User: What chemical problem does this site on interleukin-17B pose for a 63-residue minibinder?

Target: MDWPHNLLLLLVISIFLGLGQPRNPKGKRKGQGRPGTLAPGPHQMPLDLVSRVKPYARMEEYERNLGEMVAQLRNSSEPAKRKCEVDLQLWLSNKRSLSPWGYSINHDPSRIPADLPEARCLCLGCVNPFTMQEDRSMVSVPVFSQVPVRRRLCPPPPRTGPCRQRAVMETIAVGCTCIF

Starting binder: DEKARIVNELLEKSIYLAVKYGEDLEELLKRMYELDDKVDDEEIEDVINWNIMNLMMIIQALQ

Computed backbone of the complex, before any changes:
């Protein structure tokens, strides 16, 4: 099959919604600055990858989960506690790491959700596992990931008009790692 | 409503088939943004944006 299935389904969607005639597909350009310039490999992609990537069936569920994480941070009595130490009594990645991290709230009113949890490293160095003390010959560095969010795009004042939303990926710290 | 549910199912299928047959996922993403630009119904926009978010996560996972 050399006909793209995705173009056929998008044509069906456009007709279903009454959005006018799709144009003929033009030759592809290799894009720069777009997320993931991907060429399909000769191997069949594992179909289970698609199912593994979807942790939530609905956007409301995803956004509710993010909001619940933030609500727990606001209700905690130790936000941004800055102790560089390993807590061996907890089996949590951020507490049993030699580059431990806490969480703070990243707030952006132009984003949906406006609040996201953001990792902050608790150490400048890393915890030496033999002394359980900070060792500055090593360095804790943040690990970043892309998080899908929506951005609110509203006309700037004094103009009026409807706001639109746009799905984008946002870079946020999700943990810390130790380098030497 | 029911229209948004149908659009959601079709977009999910489009992503699934594009992955299954090794189609150009970046082109699919471009087309989904173009579809989003044409739609003014909030519920259908939400569905399109959700499927864009899922596709972006799939693209990231394949890198």
């Amino acid at each position: 099959m050399d006909w793209p299935h995705n173009l056929l389904l998008l044509l069906v969607i456009s007709i279903f919604l009454g959005l006018g005639q799709p144009r003929n597909p033009k030759g592809k350009r290799k894009g720069q600055g777009r997320p993931g310039t991907l060429a399909p490999g000769p191997h069949q992609m594992p179909l289970d990858l698609v199912s593994r990537v979807k942790p939530y069936a609905r956007m409301e569920e995803y956004e509710r989960n993010l909001g619940e994480m933030v609500a727990q941070l606001r209700n905690s009595s130790e936000p941004a506690k800055r102790k560089c130490e390993v807590d061996l009594q907890l089996w949590l990645s951020n507490k049993r790491s030699l580059s431990p991290w806490g969480y703070s709230i990243n707030h952006d009113p132009s984003r949906i959700p406006a609040d996201l949890p953001e990792a902050r490293c608790l150490c400048l160095g890393c915890v030496n596992p033999f002394t359980m003390q900070e060792d500055r010959s090593m360095v804790s560095v943040p690990v970043f990931s892309q998080v899908p969010v929506r951005r609110r795009l509203c006309p700037p004042p004094p103009r009026t008009g409807p706001c639109r939303q746009r799905a984008v990926m946002e870079t946020i710290a999700v943990g810390c790692t130790c380098i030497f | 409503d029911e229209k948004a549910r149908i659009v959601n199912e079709l977009l999910e299928k489009s992503i699934y088939l594009a992955v299954k047959y090794g189609e150009d996922l970046e082109e699919l993403l471009k087309r989904m943004y173009e579809l989003d630009d044409k739609v003014d119904d909030e519920e259908i926009e939400d569905v399109i944006n959700w499927n864009i978010m899922n596709l972006m996560m799939i693209i990231q996972a394949l890198q």

Reply: The site mixes greasy and charged surfaces. The target offers a hydrophobic helix around Ile13 and Phe16, a loop and helix around Tyr56 and Met59, and strands carrying Arg150, Arg164 and Arg166. A three-helix binder has to cover the nonpolar patches without stranding nearby charges. Every structure and outcome here is computed, with no experimental check.

User: The first round is Lys30→Glu + Asn49→Gln. Binder Lys30 has no steady contact, while Asn49 rests on the target's Ala167 and hydrogen-bonds to its backbone. Is the variant predicted to hold on as well as before?

Reply: Yes, and even better, so it becomes the current lead. Gln49 hydrogen-bonds to the target's Arg150 and the Gln165 backbone, while Glu30 finds no steady partner. The longer amide's reach may explain the gain, though neither replacement is tested alone.

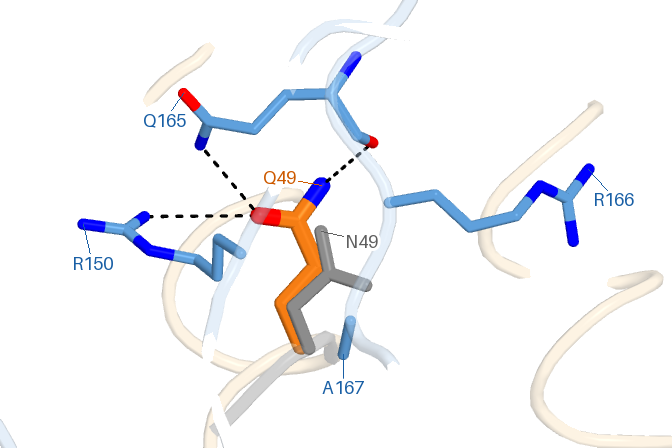
Asn49→Gln near target Arg150, Gln165 and Ala167, with the old side chain gray, the new one orange and target residues blue. Each close-up shows one of several predicted models, with close polar atoms joined by dashes; only those that persist from model to model count as bonds in the text.

User: Next is Glu45→Asp + Asn54→Tyr. Glu45 forms a salt bridge with the target's Arg164, and Asn54 lies against its Lys54. Would you expect this to destabilise the complex?

Reply: Yes, probably severely. No reliable binding arrangement emerges, so there are no contacts to read. The shorter acid might struggle to reach Arg164, but either replacement could be responsible.

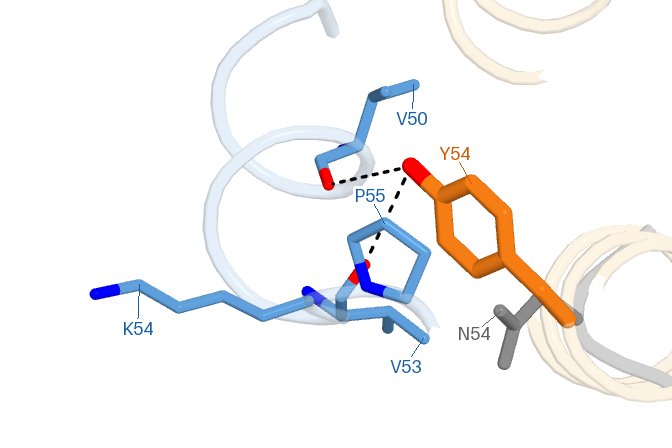
Asn54→Tyr beside target Val53, Lys54 and Pro55.

User: In Leu10→Ile + Trp50→Lys, binder Leu10 starts on the target's Ile13, and Trp50 on its Tyr56, Arg58, Met59 and Tyr62. Is predicted binding worse or better?

Reply: Neither; it is about unchanged, and the lead stays. Ile10 adds contact with the target's Leu9. Lys50 keeps Tyr56 and Met59 and pairs with Glu60, but sits near the positive Arg150. The salt bridge may offset lost aromatic packing.

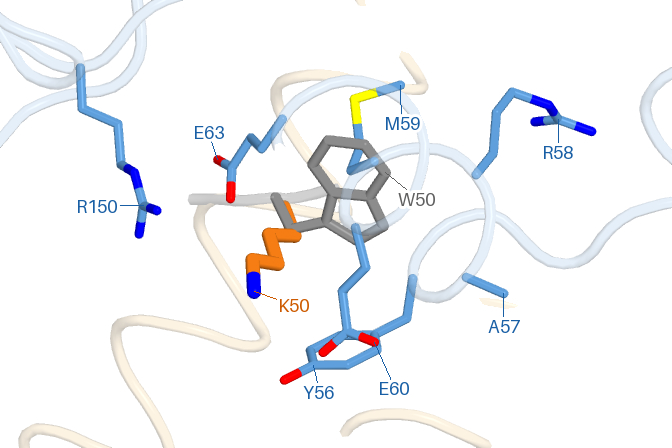
Trp50→Lys among target Tyr56, Met59, Glu60 and Arg150.

User: Leu10→Ile + Glu45→Asp alters the residues touching the target's Ile13 and Arg164. Does the modelled grip hold up?

Reply: No, the variant is predicted to hold on less well. Ile10 again meets Leu9 and Ile13, but Asp45 only grazes Arg164. Both variants with Asp45 fare worse, which suggests that shortening this acid is costly.

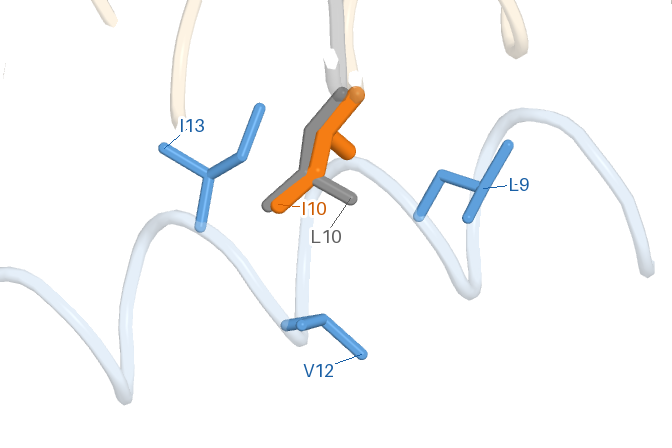
Leu10→Ile against target Leu9, Val12 and Ile13.

User: Trp50→Lys + Asn54→Tyr replaces the ring on the target's Tyr56 and Met59 and the amide on its Lys54. Would you expect destabilisation?

Reply: No, the complex is likely stabilised, and this becomes the current lead. Lys50 bridges to the target's Glu60 and Glu63, while Tyr54 spreads across Val53, Pro55, Arg58 and Met59. Binder Glu12 also gains a hydrogen bond to the target's Tyr56 backbone, although Glu45 loses its salt bridge. Neither replacement helped in its earlier pairing, so they may cooperate, with tyrosine covering surface that tryptophan vacates.

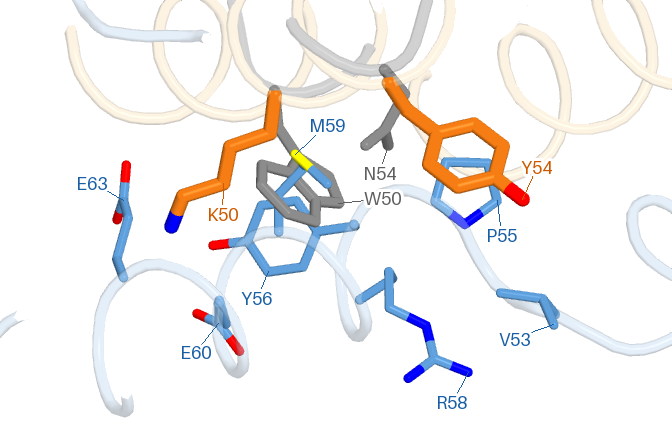
Trp50→Lys + Asn54→Tyr with target Pro55, Arg58, Met59, Glu60 and Glu63.

User: Now take Tyr16→Trp + Lys50→Trp. Binder Tyr16 touches the target's Val50 and Ser51, and Lys50 pairs with its Glu60 and Glu63. Is computed binding worse or better?

Reply: Much worse. Trp16 sits on the target's Leu47 instead. Trp50 regains aromatic packing but gives up both salt bridges, and binder Glu12 loses its hold around the target's Pro55. Large rings at both 50 and 54 may compete, though Trp16 could share the blame.

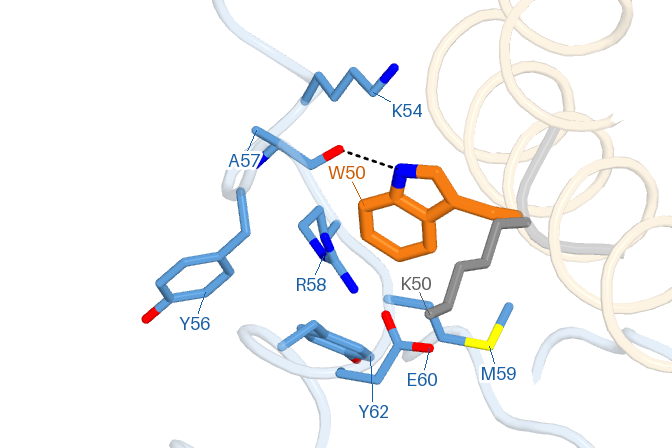
Lys50→Trp near target Tyr56, Met59, Glu60 and Tyr62.

User: What about Glu34→Ala + Asp46→Leu? Glu34 pairs with the target's Arg23, while Asp46 hydrogen-bonds to its Tyr56 and pairs with Arg150. Is the variant expected to hold on as well?

Reply: Yes, about as well, and the lead is kept. Ala34 has no steady partner, and Leu46 simply leans on Tyr56. Binder Asp40 and Glu45 gain salt bridges to the target's Arg164, perhaps compensating for those lost.

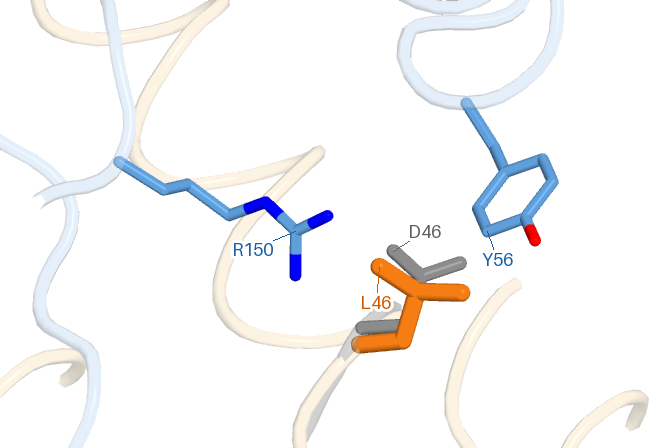
Asp46→Leu between target Tyr56 and Arg150.

User: Consider Met53→Arg + Tyr54→Leu. Met53 nestles among the target's Met59, Tyr62, Pro148 and Arg150, and Tyr54 covers the patch around Pro55. Would you expect a less stable complex?

Reply: Yes, likely far less stable, with no trustworthy placement of the binder. Arginine would put a positive charge in a largely nonpolar pocket beside Arg150, and leucine offers less surface than tyrosine. Either could matter.

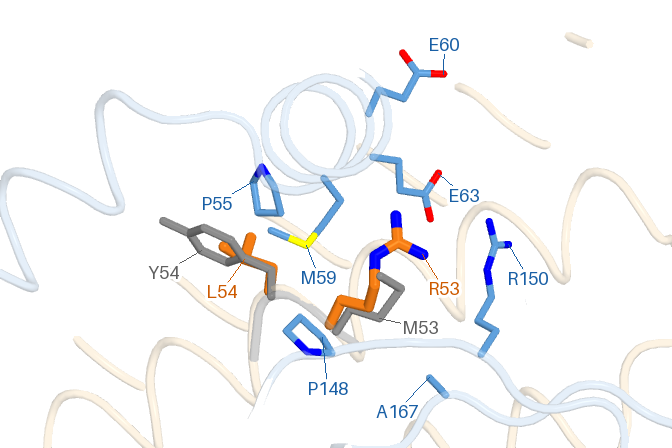
Met53→Arg + Tyr54→Leu, laid onto the earlier design's pose, near target Pro55, Met59, Pro148 and Arg150.

User: In Tyr21→Ser + Glu26→Leu, Tyr21 starts against the target's His5, and Glu26 has no lasting contact. Is predicted binding worse or better?

Reply: Worse. Neither new residue steadily touches the target, and binder Glu23 loses its hydrogen bond to His5. Removing the ring may loosen this edge, although an exposed leucine could also be unfavourable.

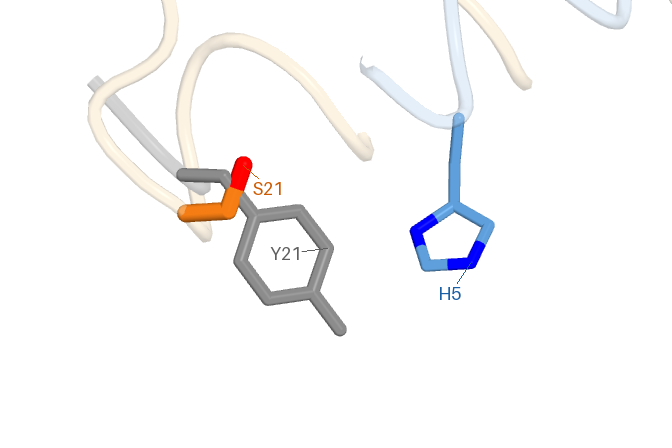
Tyr21→Ser beside target His5.

User: Met53→Ile + Gln60→Arg changes the methionine by the target's Pro148 and the glutamine resting on its Gln146. Does the predicted hold survive?

Reply: No, it is far weaker, and the binder finds no dependable position. Isoleucine is hydrophobic too, but its branched shape may fit where methionine lies less well. Arg60 is an equally open suspect.

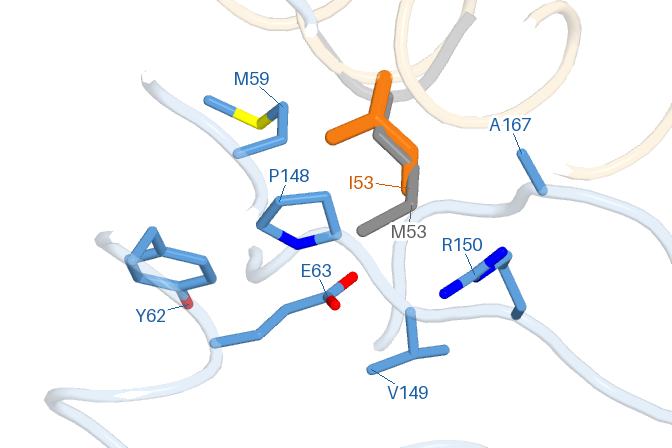
Met53→Ile among target Met59, Tyr62, Pro148 and Arg150.

User: Then comes Gln49→Ile + Ile58→Val. Gln49 hydrogen-bonds to the target's Arg150 and Gln165, while binder Ile58 has no steady contact. Would you expect destabilisation?

Reply: Yes, the complex is likely destabilised. Ile49 still touches Arg150, but its side chain cannot hydrogen-bond, and Val58 stays clear of the target. Together with the first round, this suggests that position 49 suits a long polar residue.

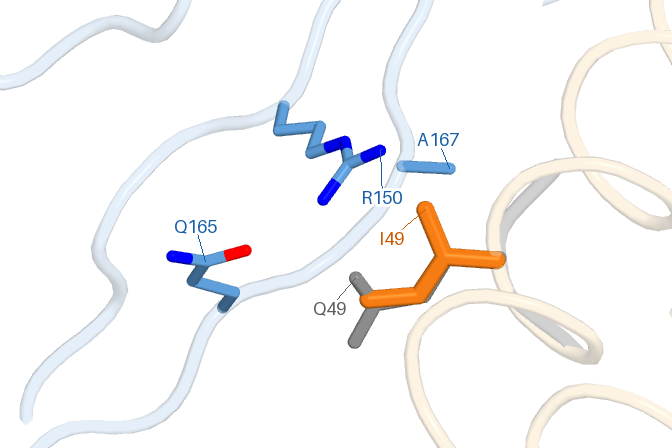
Gln49→Ile near target Arg150, Gln165 and Ala167.

User: For Gly22→Phe + Gln60→Trp, the loop residue Gly22 just brushes the target's Thr37, and Gln60 lies on its Gln146. Is modelled binding worse or better?

Reply: Far worse, with no credible docking. Glycine may permit a turn that phenylalanine resists, or tryptophan may be too bulky beside the target's strand. No contacts are available to decide.

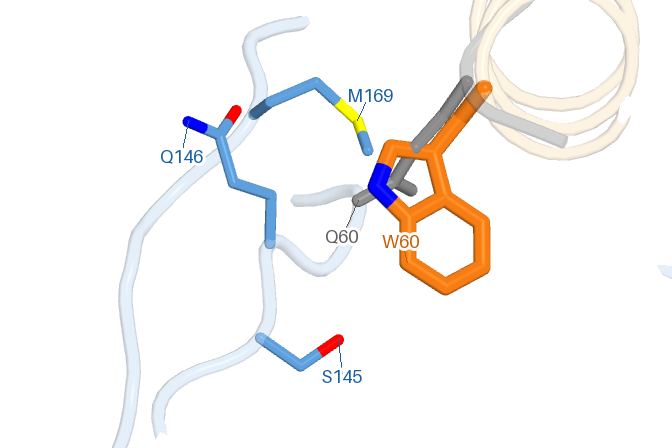
Gln60→Trp, laid onto the earlier design's pose, near target Ser145, Gln146 and Met169.

User: Next is Lys13→Glu + Asp46→Thr. Binder Lys13 lies on the target's Leu9, and Asp46 bonds to its Tyr56 and Arg150. Is the variant predicted to hold on as well as before?

Reply: Yes, and better still, making it the current lead. Glu13 keeps Leu9 and adds a salt bridge to the target's Arg52. Thr46 hardly meets its neighbours, while binder Asp40 and Glu45 pair with the target's Arg164 and Asp37 lets go of it. The charge reversal at 13 plausibly helps, but it is not isolated.

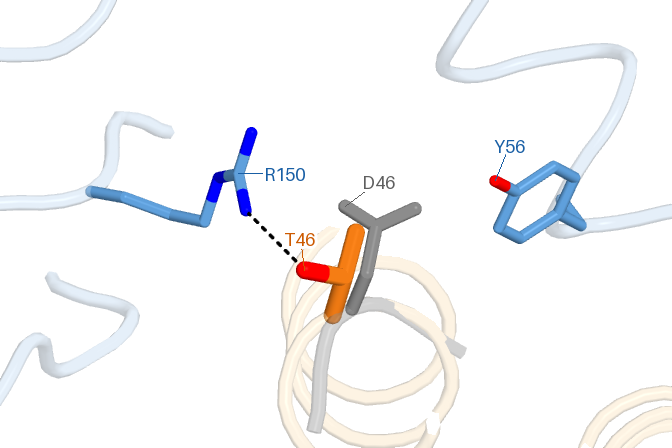
Asp46→Thr between target Tyr56 and Arg150.

User: In Leu10→Ile + Thr46→Asp, binder Leu10 touches the target's Ile13, and Thr46 skims its Tyr56 and Arg150. Would you expect this to destabilise the complex?

Reply: No, stability likely stays about the same, and the lead stands. Ile10 adds the target's Leu9. Asp46 recovers its hydrogen bond and salt bridge but lies near the target's negative Glu60, while binder Glu30 and Glu34 lose their bridges to Arg23. Position 46 seems tolerant, which points tentatively to Glu13 for the previous gain.

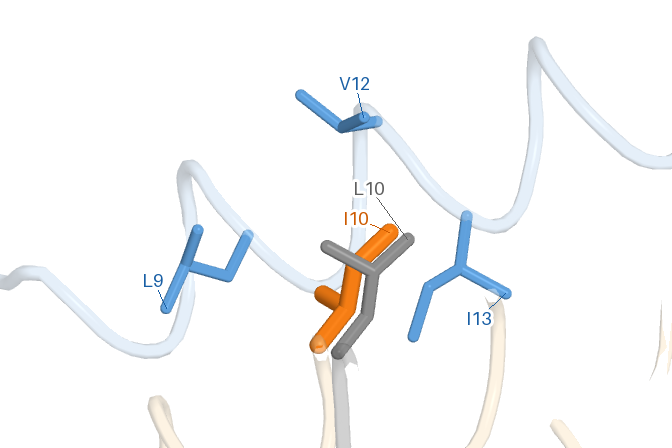
Leu10→Ile with target Leu9, Val12 and Ile13.

User: Leu10→Ile + Leu29→Lys pairs that same leucine on the target's Ile13 with one that has no steady target contact. Is predicted binding worse or better?

Reply: Much worse, and no convincing complex forms. Ile10 appears in two roughly neutral variants, so suspicion falls on Lys29. Leu29 may support the binder's own fold, something interface contacts cannot show.

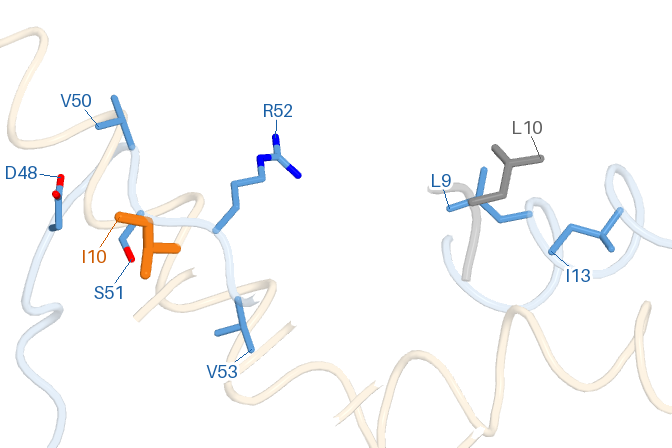
Leu10→Ile, laid onto the earlier design's pose, near target Leu9, Ile13 and Arg52.

User: What of Met53→Val + Gln60→Asn? Met53 fills the pocket by the target's Tyr62 and Pro148, and Gln60 now only grazes its Ser145, Gln146 and Met169. Is the hold expected to last?

Reply: No, it is predicted to be far poorer, with no reliable arrangement. Valine may be too short for the pocket. Every variant replacing Met53 fares very badly, though each carries a second replacement.

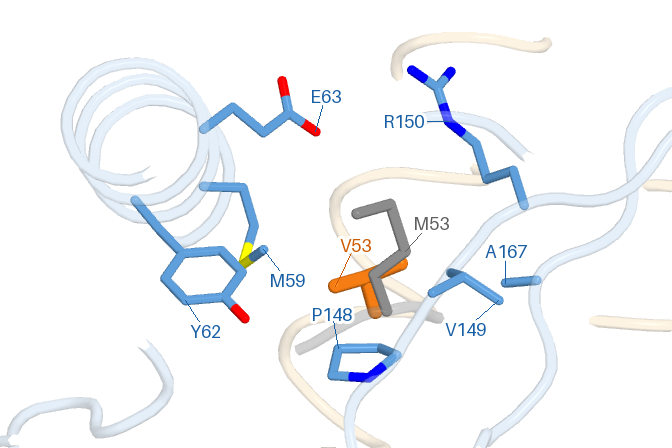
Met53→Val among target Met59, Tyr62, Pro148 and Arg150.

User: Consider Glu12→Gly + Arg31→Met. Glu12 lies on the target's Lys54 and Pro55 and hydrogen-bonds to the Tyr56 backbone. Arg31 covers its Leu7 and Leu10 and bonds to the Arg23 backbone, despite their like charges. Would you expect destabilisation?

Reply: Yes, likely a large one, leaving the binder's placement uncertain. Both side-chain hydrogen bonds would disappear, and glycine may weaken the first helix. That could outweigh any relief of charge repulsion.

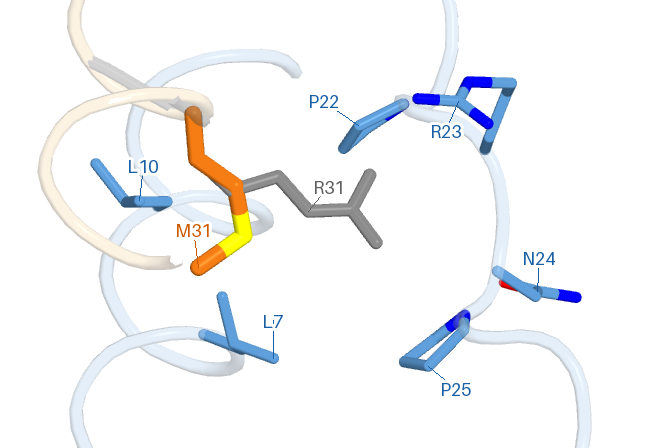
Arg31→Met, laid onto the earlier design's pose, near target Leu7, Leu10 and Arg23.

User: Which design comes out best overall?

Reply: The current lead, which is predicted to bind far better than the start. It carries Lys13→Glu + Lys30→Glu + Asp46→Thr + Asn49→Gln + Trp50→Lys + Asn54→Tyr.

Final binder: DEKARIVNELLEESIYLAVKYGEDLEELLERMYELDDKVDDEEIETVIQKNIMYLMMIIQALQ

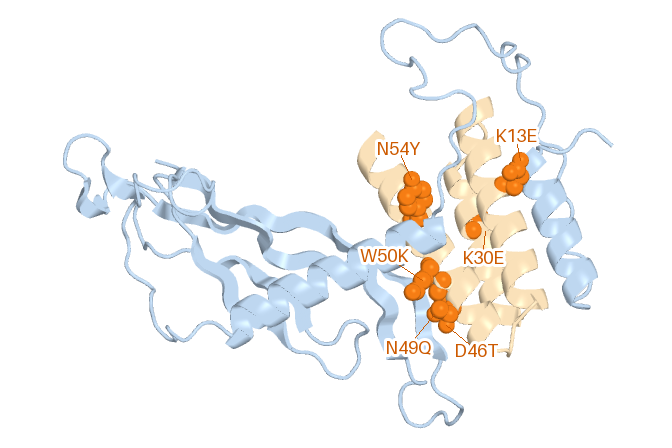
The whole final complex, with the target pale blue, the binder pale orange and side chains that differ from the start as orange spheres.

User: So what does this target want from a binder?

Reply: The predictions favour nonpolar packing bordered by matched charges. Binder Val7, Leu10, Leu11 and Leu35 cover the target's Ile13, while Met56 and Met57 lie on its strands. Position 53 appears to need a long, flexible hydrophobic side chain near the target's Pro148, and position 54 does well with tyrosine on Pro55 and Met59 when Lys50 reaches Glu60 and Glu63.

Around that core, they favour glutamine at 49 for the target's Gln165 and Arg150, glutamate at 12 for its Tyr56 backbone, and acids facing its arginines: Glu13 for Arg52, Glu30 and Glu34 for Arg23, and Asp40 and Glu45 for Arg164. Position 46 is forgiving.

With the caution that all replacements come in pairs, the predictions argue against shortening Glu45, putting branched or charged residues at 53, placing large rings at both 50 and 54, or adding charge at 29. They also favour leaving Tyr21, Gly22, Arg31 and Gln60 as they are.